# Swapping side chains on a nanobody against the ribonuclease P protein component

The target is the ribonuclease P protein component from a Deltaproteobacteria bacterium: MPVAVRPRQGLPASCRLRNSREYAQAWRQGQRCNTANFIVIALTGSATGARLGITVSRKVGNAVCRNRLKRWIREFFRVHRVAINSGVDLSIVARPGAAGLVHGQLEQELHEALRRLKVYGDA

The starting nanobody, numbered sequentially rather than by an antibody scheme: QVQLVESGGGSVQAGGSLRLSCAASGNTSSIFRMGWFRQGPGKEREGVASIITVLDETYYTDSVKGRFTISQDNAKNTIYLQMNSLKPEDTAMYFCAGASPFLGDDIRPSDVEYWGRGTQVTVSS

Computed backbone of the complex, before any changes:
């Protein structure tokens, strides 16, 4: 394997829900999937690729804990984005119980939520 | 469209208690947060307490912590504000507010999508 691996980058602004109006639209009009530790909302209608919005319950913990979960959710989205149908806005709400998840459990739960929402395309 | 209807306002002596109610009707599934704002004479409307209804997660401004308690009855789409140990500076018009998800943790007037008409709370010395 080449050693010239590009540094990991955050999720670009074009892949994020940008403002409160976009968060509100997904919440009001999207399909919802409730899991043990997340509420996942999917709204189809954008002409661009898939986008992500994240809300983390303050009961998860301090800023370090919440930012760790946000980082894991962004990583999950970045890895799976190409498989998600074009024009899907995802809003992921992390419930307090998400504090107890390890990275693999989070990936597994979110993957199943996306499958139930039927937002995967020709992956 | 969501309608918010407040009740429970009135006049009390300092140290007294009041319980406000706010019932939501219409497309209530569009509401992620509900809460209370207040506006005193000549002052800006300020946040008092809010609740993220789907998470049962509460927030309070510092001046009311320990004295006010926000709660909800999800079956009735209703929130409550139990106000104890009332002070004259709590005198204000109290407004119920409803909002969809937004960026940030604190609700501000600009984040509010639905307002109630308000109920007056008056606390005399």
């Amino acid at each position: 394997m080449p050693v010239a691996v590009r540094p990991r980058q955050g999720l670009p602004a074009s892949c994020r829900l940008r403002n409160s109006r976009e968060y509100a639209q997904a919440w009001r009009q999207g399909q919802r999937c409730n899991t043990a530790n997340f509420i996942v909302i999917a709204l189809t209608g954008s002409a661009t690729g898939a986008r992500l919005g994240i809300t983390v319950s303050r009961k998860v913990g301090n800023a370090v804990c919440r930012n760790r979960l946000k980082r894991w959710i962004r990583e999950f989205f970045r890895v799976h984005r190409v498989a998600i149908n074009s024009g899907v806005d995802l809003s992921i709400v992390a419930r307090p119980g998400a504090a107890g998840l390890v990275h693999g459990q989070l990936e597994q739960e979110l993957h199943e939520a996306l499958r139930r929402l039927k937002v995967y395309g020709d992956a | 469209q969501v309608q918010l209807v407040e009740s429970g306002g009135g006049s009390v002596q300092a140290g007294g208690s009041l319980r406000l109610s706010c019932a939501a009707s219409g497309n209530t599934s569009s509401i992620f947060r509900m809460g209370w704002f207040r506006q005193g004479p000549g002052k800006e409307r300020e946040g008092v307490a809010s609740i993220i209804t789907v998470l049962d997660e509460t927030y309070y401004t510092d001046s009311v912590k320990g004295r006010f308690t926000i709660s909800q009855d999800n079956a009735k789409n209703t929130i409550y504000l139990q106000m104890n140990s009332l002070k004259p500076e709590d005198t204000a018009m109290y407004f119920c507010a409803g909002a969809s998800p937004f960026l940030g943790d604190d609700i501000r007037p600009s984040d509010v999508e639905y307002w109630g008409r308000g109920t007056q709370v008056t606390v005399s010395s």

All structures and outcomes here come from computation, not from experiment.

## Trial 1: D56E+E57Y+D106A

In CDR2, Asp56 has a backbone hydrogen bond to target Lys59, while Glu57 lies along the target's Ser57, Arg58 and Lys59, hydrogen-bonding to the first two. Asp106 in CDR3 has no stable contact.

As for these swaps, the binder is predicted to end up binding far worse. No reliable pose emerges. Replacing a well-connected carboxylate beside two basic residues is a plausible cause, though E57Y is not tested alone.

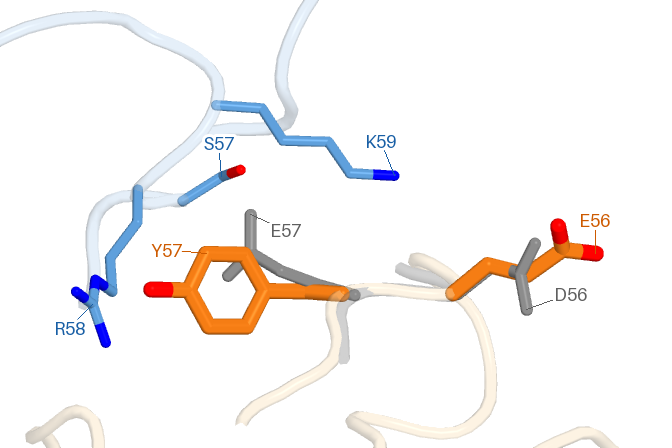
E57Y and D56E laid onto the earlier pose by target Ser57, Arg58 and Lys59, with old side chains gray, new ones orange and target residues blue. In every panel, a dashed line is a polar contact in that particular model; the description keeps to bonds found in a majority of the models.

## Trial 2: E113D

Glu113 in CDR3 forms a salt bridge with Arg28 on a target helix.

Looking at E113D, the predicted verdict is favorable, and this becomes the current lead. Asp113 keeps the same bridge, so the contacts alone don't explain the gain. Being one methylene shorter, it may give up less freedom when it pairs.

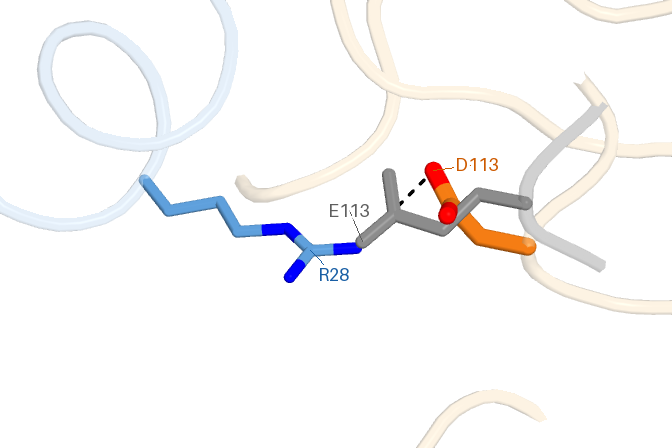
E113D beside target Arg28.

## Trial 3: S30M+L55V

Ser30 in CDR1 only grazes target Trp27, Arg28 and Arg32. Leu55 in CDR2 rests against target Ser57, Val93 and Arg95.

The pair is strongly unfavorable for predicted binding, and the nanobody cannot be placed with confidence. Valine may be too short to fill leucine's spot, or methionine may crowd CDR1.

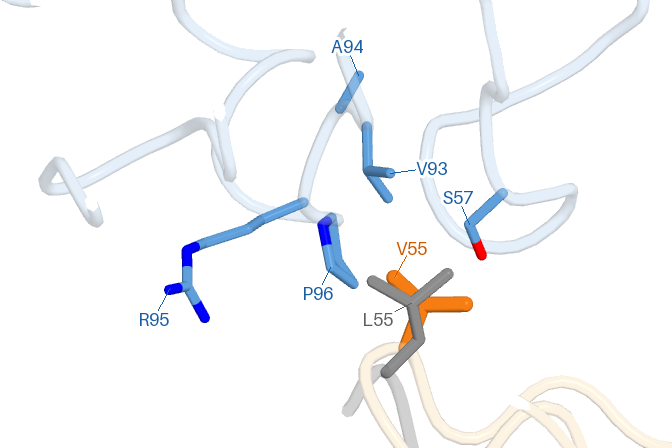
L55V near target Ser57, Val93 and Arg95.

## Trial 4: S29Y+V54W+L103Q

Ser29 in CDR1 makes backbone hydrogen bonds to target Trp27 and Arg32, and Val54 in CDR2 touches target Trp27 and Ile39. Leu103 in CDR3 meets target Asn19 and Tyr23, with a backbone bond to Ser20.

The computed consequence is that binding worsens sharply. There is no trustworthy pose to inspect, but two large aromatics arriving near target Trp27 could well overfill that space.

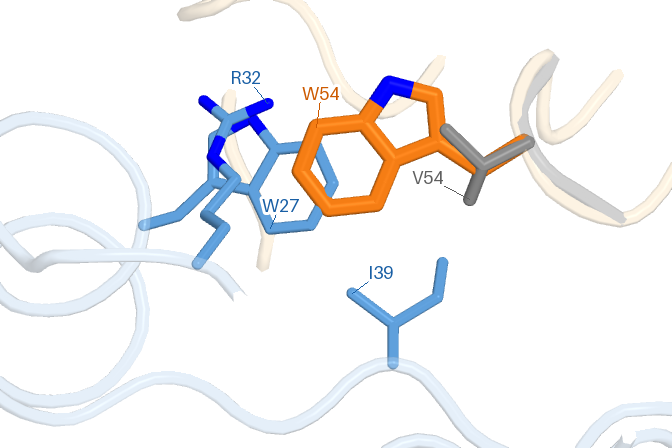
V54W superimposed on the earlier pose, with target Trp27, Arg32 and Ile39.

## Trial 5: P101Y+F102G

In CDR3, Pro101 sits against the target's helical Tyr23 and Trp27, while Phe102 just brushes target Ser20.

According to the structural model, these swaps greatly increase binding, and both join E113D in the current lead. Tyr101 covers target Ser20, Tyr23 and Ala24 and hydrogen-bonds to Thr55 on a strand, while Gly102 has no lasting contact. Binder Ile31 gains a backbone bond to target Trp27, and binder Leu103 lets go of target Asn19 and Ser20.

Tyrosine probably suits this spot by offering both a broad ring and a polar tip. Glycine may help the loop settle, so the credit belongs to the pair.

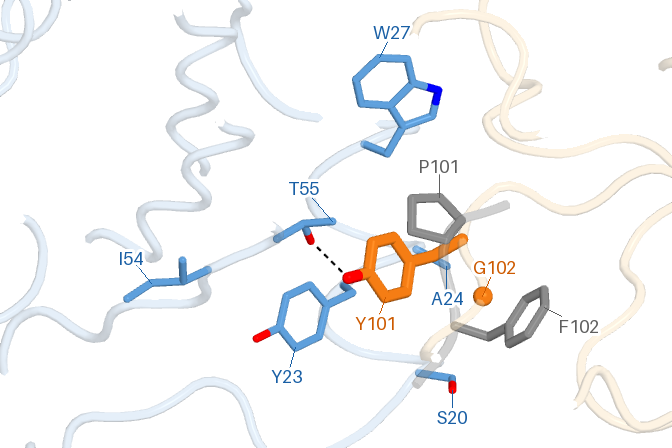
P101Y and F102G with target Ser20, Tyr23, Ala24, Trp27 and Thr55.

## Trial 6: L55I+S100R

Binder Leu55 contacts target Ser57, Val93 and Arg95. Ser100 in CDR3 nestles against target Ala24 and Arg28, hydrogen-bonding to the latter.

With these swaps, predicted binding weakens severely and the pose is unresolved. A bulky cation next to target Arg28 looks unwelcome, although isoleucine's different branching could also matter.

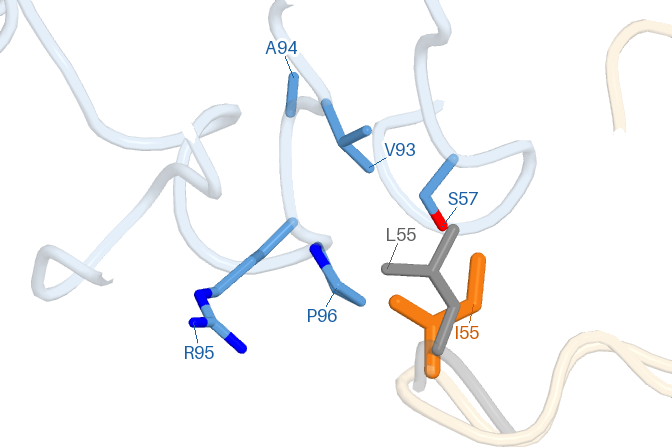
L55I overlaid on the earlier pose near target Ser57, Val93 and Arg95.

## Trial 7: T58D+L103D+D106Y

Thr58 in CDR2 and Leu103 and Asp106 in CDR3 all lack a consistent target contact in the current lead.

As for this trio, the binder is expected to bind about as well as before, and the swaps are not kept. The new residues don't engage the target either, which probably explains the indifference.

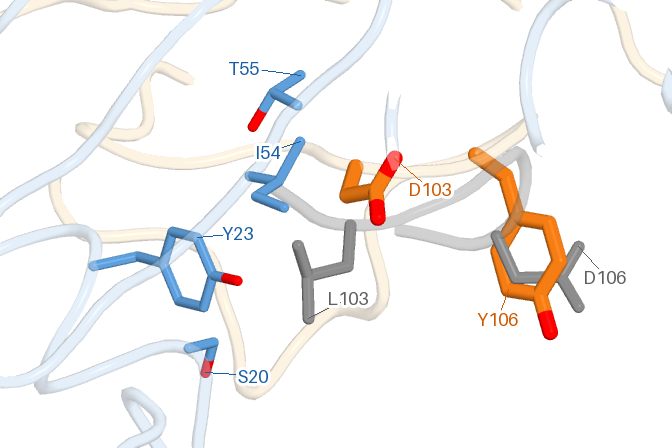
L103D and D106Y, shown with target Ser20, Tyr23, Ile54 and Thr55.

## Trial 8: S29W+F32L+L103V

In CDR1, Ser29 has backbone bonds to target Trp27 and Arg32, and Phe32 leans on that same tryptophan. Binder Leu103 has no regular partner.

Looking at this set, the computed verdict is strongly unfavorable, with no dependable pose. Added bulk at position 29 or the missing ring at 32 could upset the fit around target Trp27.

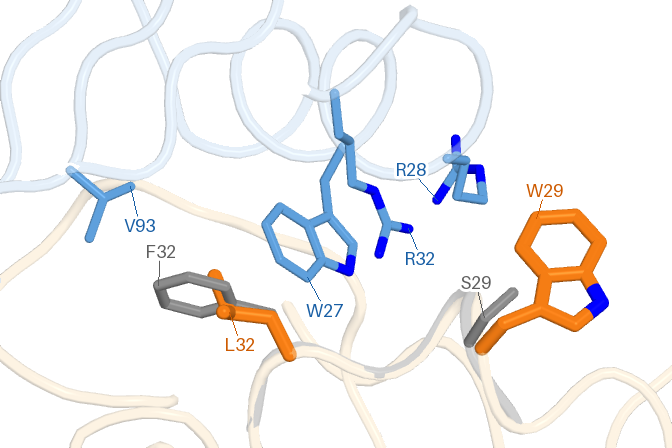
S29W and F32L placed on the earlier pose, with target Trp27, Arg28, Arg32 and Val93.

## Trial 9: S100L

Binder Ser100 touches target Ala24 and hydrogen-bonds to target Arg28.

S100L alone is highly unfavorable for modelled binding. Leu100 only skims target Ala24, Trp27 and Arg28, the hydrogen bond is gone, and binder Ile31 loses its backbone bond to Trp27. A larger residue making less contact suggests that it props the surfaces apart.

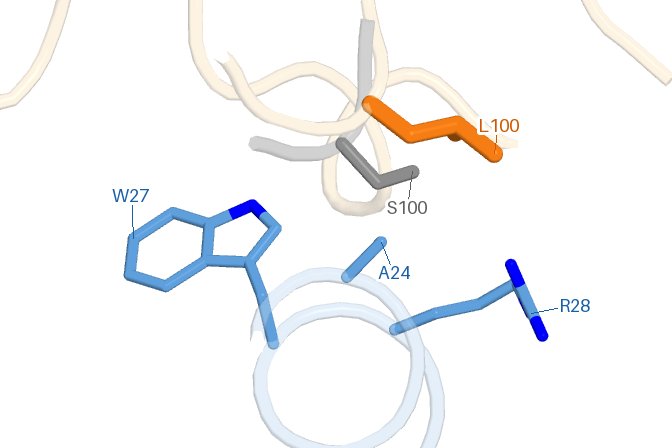
S100L facing target Ala24, Trp27 and Arg28.

## Trial 10: S100D+D105M

In CDR3, Ser100 sits by target Ala24 and Arg28, and Asp105 forms a salt bridge with target Arg58.

The predicted result is that binding worsens greatly. Asp100 forms a salt bridge with target Arg28 but loses serine's packing, while Met105 trades its predecessor's bridge for simple contact with Arg58. Asp100 might compete with binder Asp113 for one arginine, though either swap could be responsible. A new salt bridge is no guarantee of a gain.

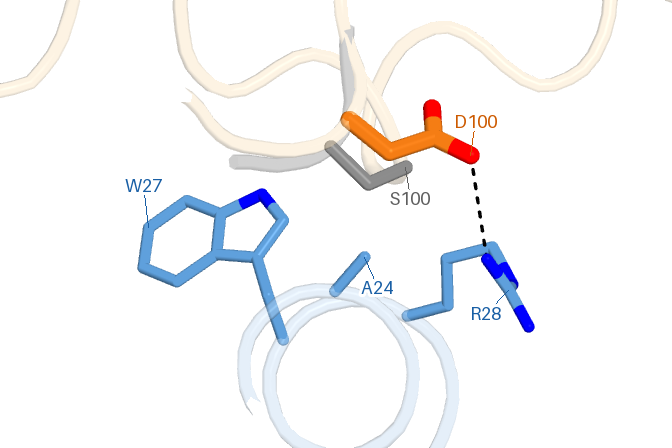
S100D next to target Ala24, Trp27 and Arg28.

## Trial 11: S30T+D105V+Y114V

Binder Ser30 now has a backbone bond to target Trp27. In CDR3, Asp105 pairs with target Arg58, and Tyr114 lightly touches target Arg28.

According to the model, the combination greatly decreases binding and leaves the pose uncertain. All three new residues are beta-branched, which might strain the loops, but no contacts are available to confirm that.

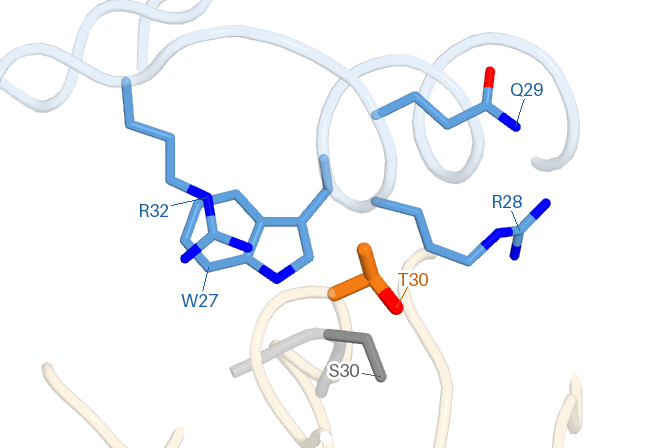
S30T mapped onto the earlier pose beside target Trp27, Arg28, Gln29 and Arg32.

## Trial 12: F32I+Y101R+Y114L

Binder Phe32 rests on target Trp27. Binder Tyr101 spans target Ser20, Tyr23, Ala24 and Thr55, and Tyr114 grazes target Arg28.

With these swaps, expected binding weakens drastically, and no convincing pose remains. Stripping out three aromatic rings likely costs packing, and arginine adds positive charge near an already basic surface.

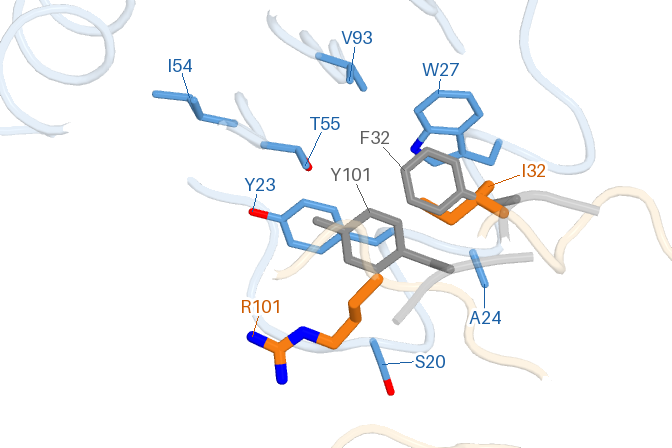
Y101R and F32I with target Ser20, Tyr23, Ala24, Trp27 and Thr55.

## Trial 13: F32Y+L55I+S100R

Binder Phe32 contacts target Trp27, Leu55 the target patch around Val93, and Ser100 target Ala24 and Arg28.

As for this combination, the binder ends up with far worse predicted binding and no settled pose. L55I+S100R already fares that way in trial 6, so all we learn about F32Y is that it offers no rescue.

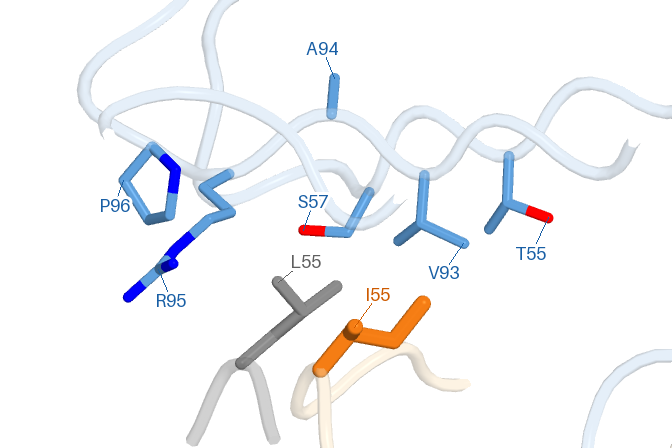
L55I with target Thr55, Ser57, Val93 and Arg95.

## Trial 14: L55D+Y59E+D105W

Binder Leu55 lies against target Ser57, Val93 and Arg95. Tyr59 in CDR2 packs against target Arg58, which also pairs with binder Asp105.

Looking at these swaps, the predicted verdict is heavily unfavorable, and the placement is unreliable. Acids may look attractive for a basic target, but here they replace packing residues, and burying a charge against target Val93 is probably costly.

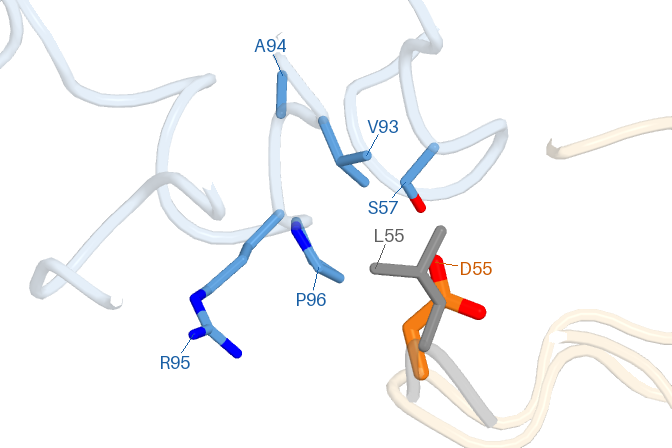
L55D set onto the earlier pose near target Ser57, Val93 and Arg95.

## Trial 15: T58D+D105Q+D106Y

Binder Thr58 and Asp106 have no persistent contacts, while Asp105 holds its salt bridge to target Arg58.

This set is favorable for computed binding, and all three swaps enter the current lead. Binder Asp58 gains a backbone hydrogen bond to target Arg58, and binder Asp111 gains a hydrogen bond to target Ser20. Neither Gln105 nor Tyr106 holds a contact, so the old bridge is dispensable here.

Trial 7 shares T58D and D106Y yet is neutral. The difference therefore seems to lie in adding Gln105, keeping Leu103, or both.

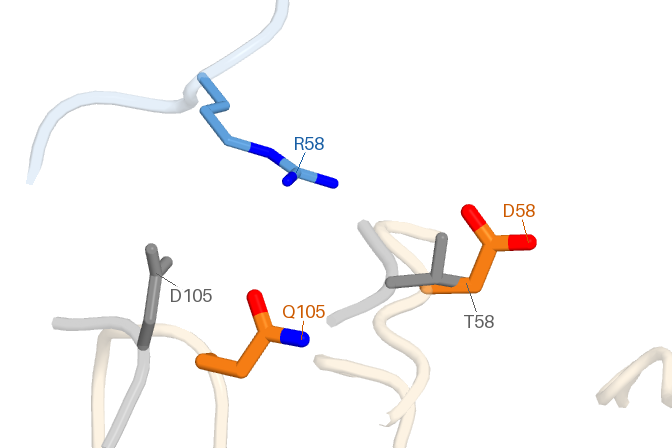
T58D and D105Q around target Arg58.

## Trial 16: S30T+F32Y+D56M

Binder Ser30 and Asp56 make backbone bonds to target Trp27 and Lys59 respectively, and binder Phe32 packs against Trp27.

The modelled consequence is that binding worsens greatly. All those contacts survive and Thr30 also touches target Arg28, although binder Leu103 loses a contact it now has with target Thr55. That hardly explains so large a drop. Removing a negative charge near target Lys59 may contribute.

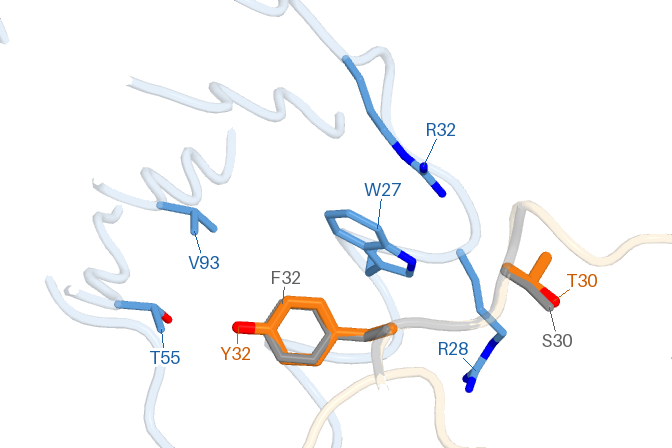
S30T and F32Y with target Trp27, Arg28, Arg32, Thr55 and Val93.

## Trial 17: V54L

Val54 in CDR2 makes hydrophobic contact with target Trp27 and Ile39.

According to the structural model, V54L sharply decreases binding. Leu54 keeps both partners, and binder Leu55 regains contact with target Arg95, so the contacts give no clear reason. Compact valine presumably fits better, which would also agree with the result for V54W's combination in trial 4.

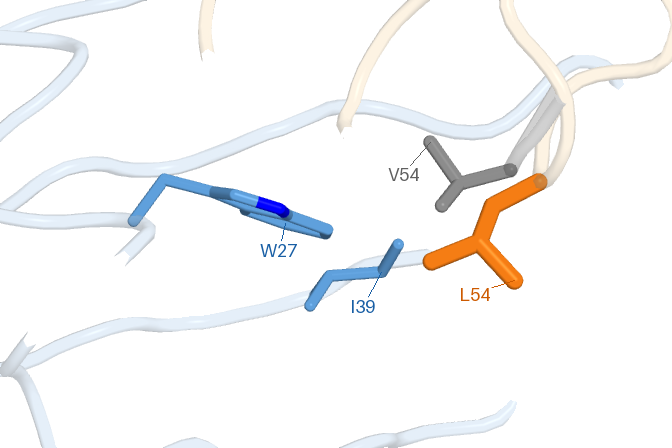
V54L against target Trp27 and Ile39.

## The best design and what the target wants

The best design comes from trial 15. It carries T58D+P101Y+F102G+D105Q+D106Y+E113D, has a confidently modelled interface, and is predicted to bind far better than the start.

Its sequence: QVQLVESGGGSVQAGGSLRLSCAASGNTSSIFRMGWFRQGPGKEREGVASIITVLDEDYYTDSVKGRFTISQDNAKNTIYLQMNSLKPEDTAMYFCAGASYGLGQYIRPSDVDYWGRGTQVTVSS

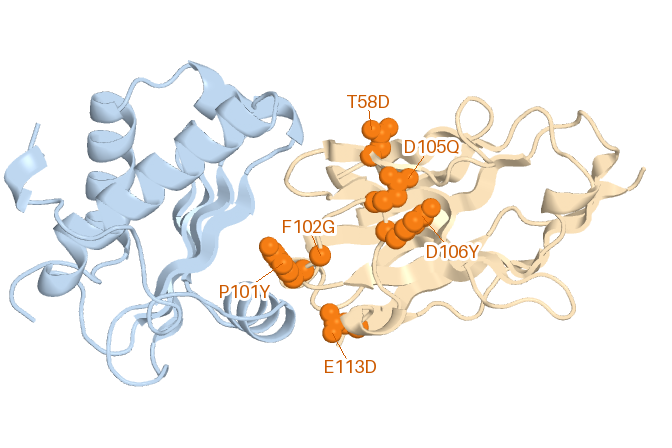
The whole final complex, with the target pale blue, the binder pale orange and side chains that differ from the start as orange spheres.

The predictions favor a close fit around target Trp27, supplied by backbone bonds from binder residues 29 to 31 and by Phe32 and a compact Val54. In CDR3, they favor a small serine at 100, Tyr101 with Gly102 to reach target Tyr23 and Thr55, and aspartate over glutamate at 113 opposite target Arg28.

In CDR2, they favor keeping hydrophobic Leu55 against target Val93, with acidic residues at 56 to 58 and Tyr59 along the target's Ser57 to Lys59 stretch. Those preferences, like the CDR1 ones, rest on combined swaps.

The clearest thing to avoid is extra bulk at binder positions 54 and 100, where leucine alone brings a large predicted loss. Combinations that put large aromatics at 29, arginine at 100 or 101, or acids in place of Leu55 and Tyr59 are also disfavored.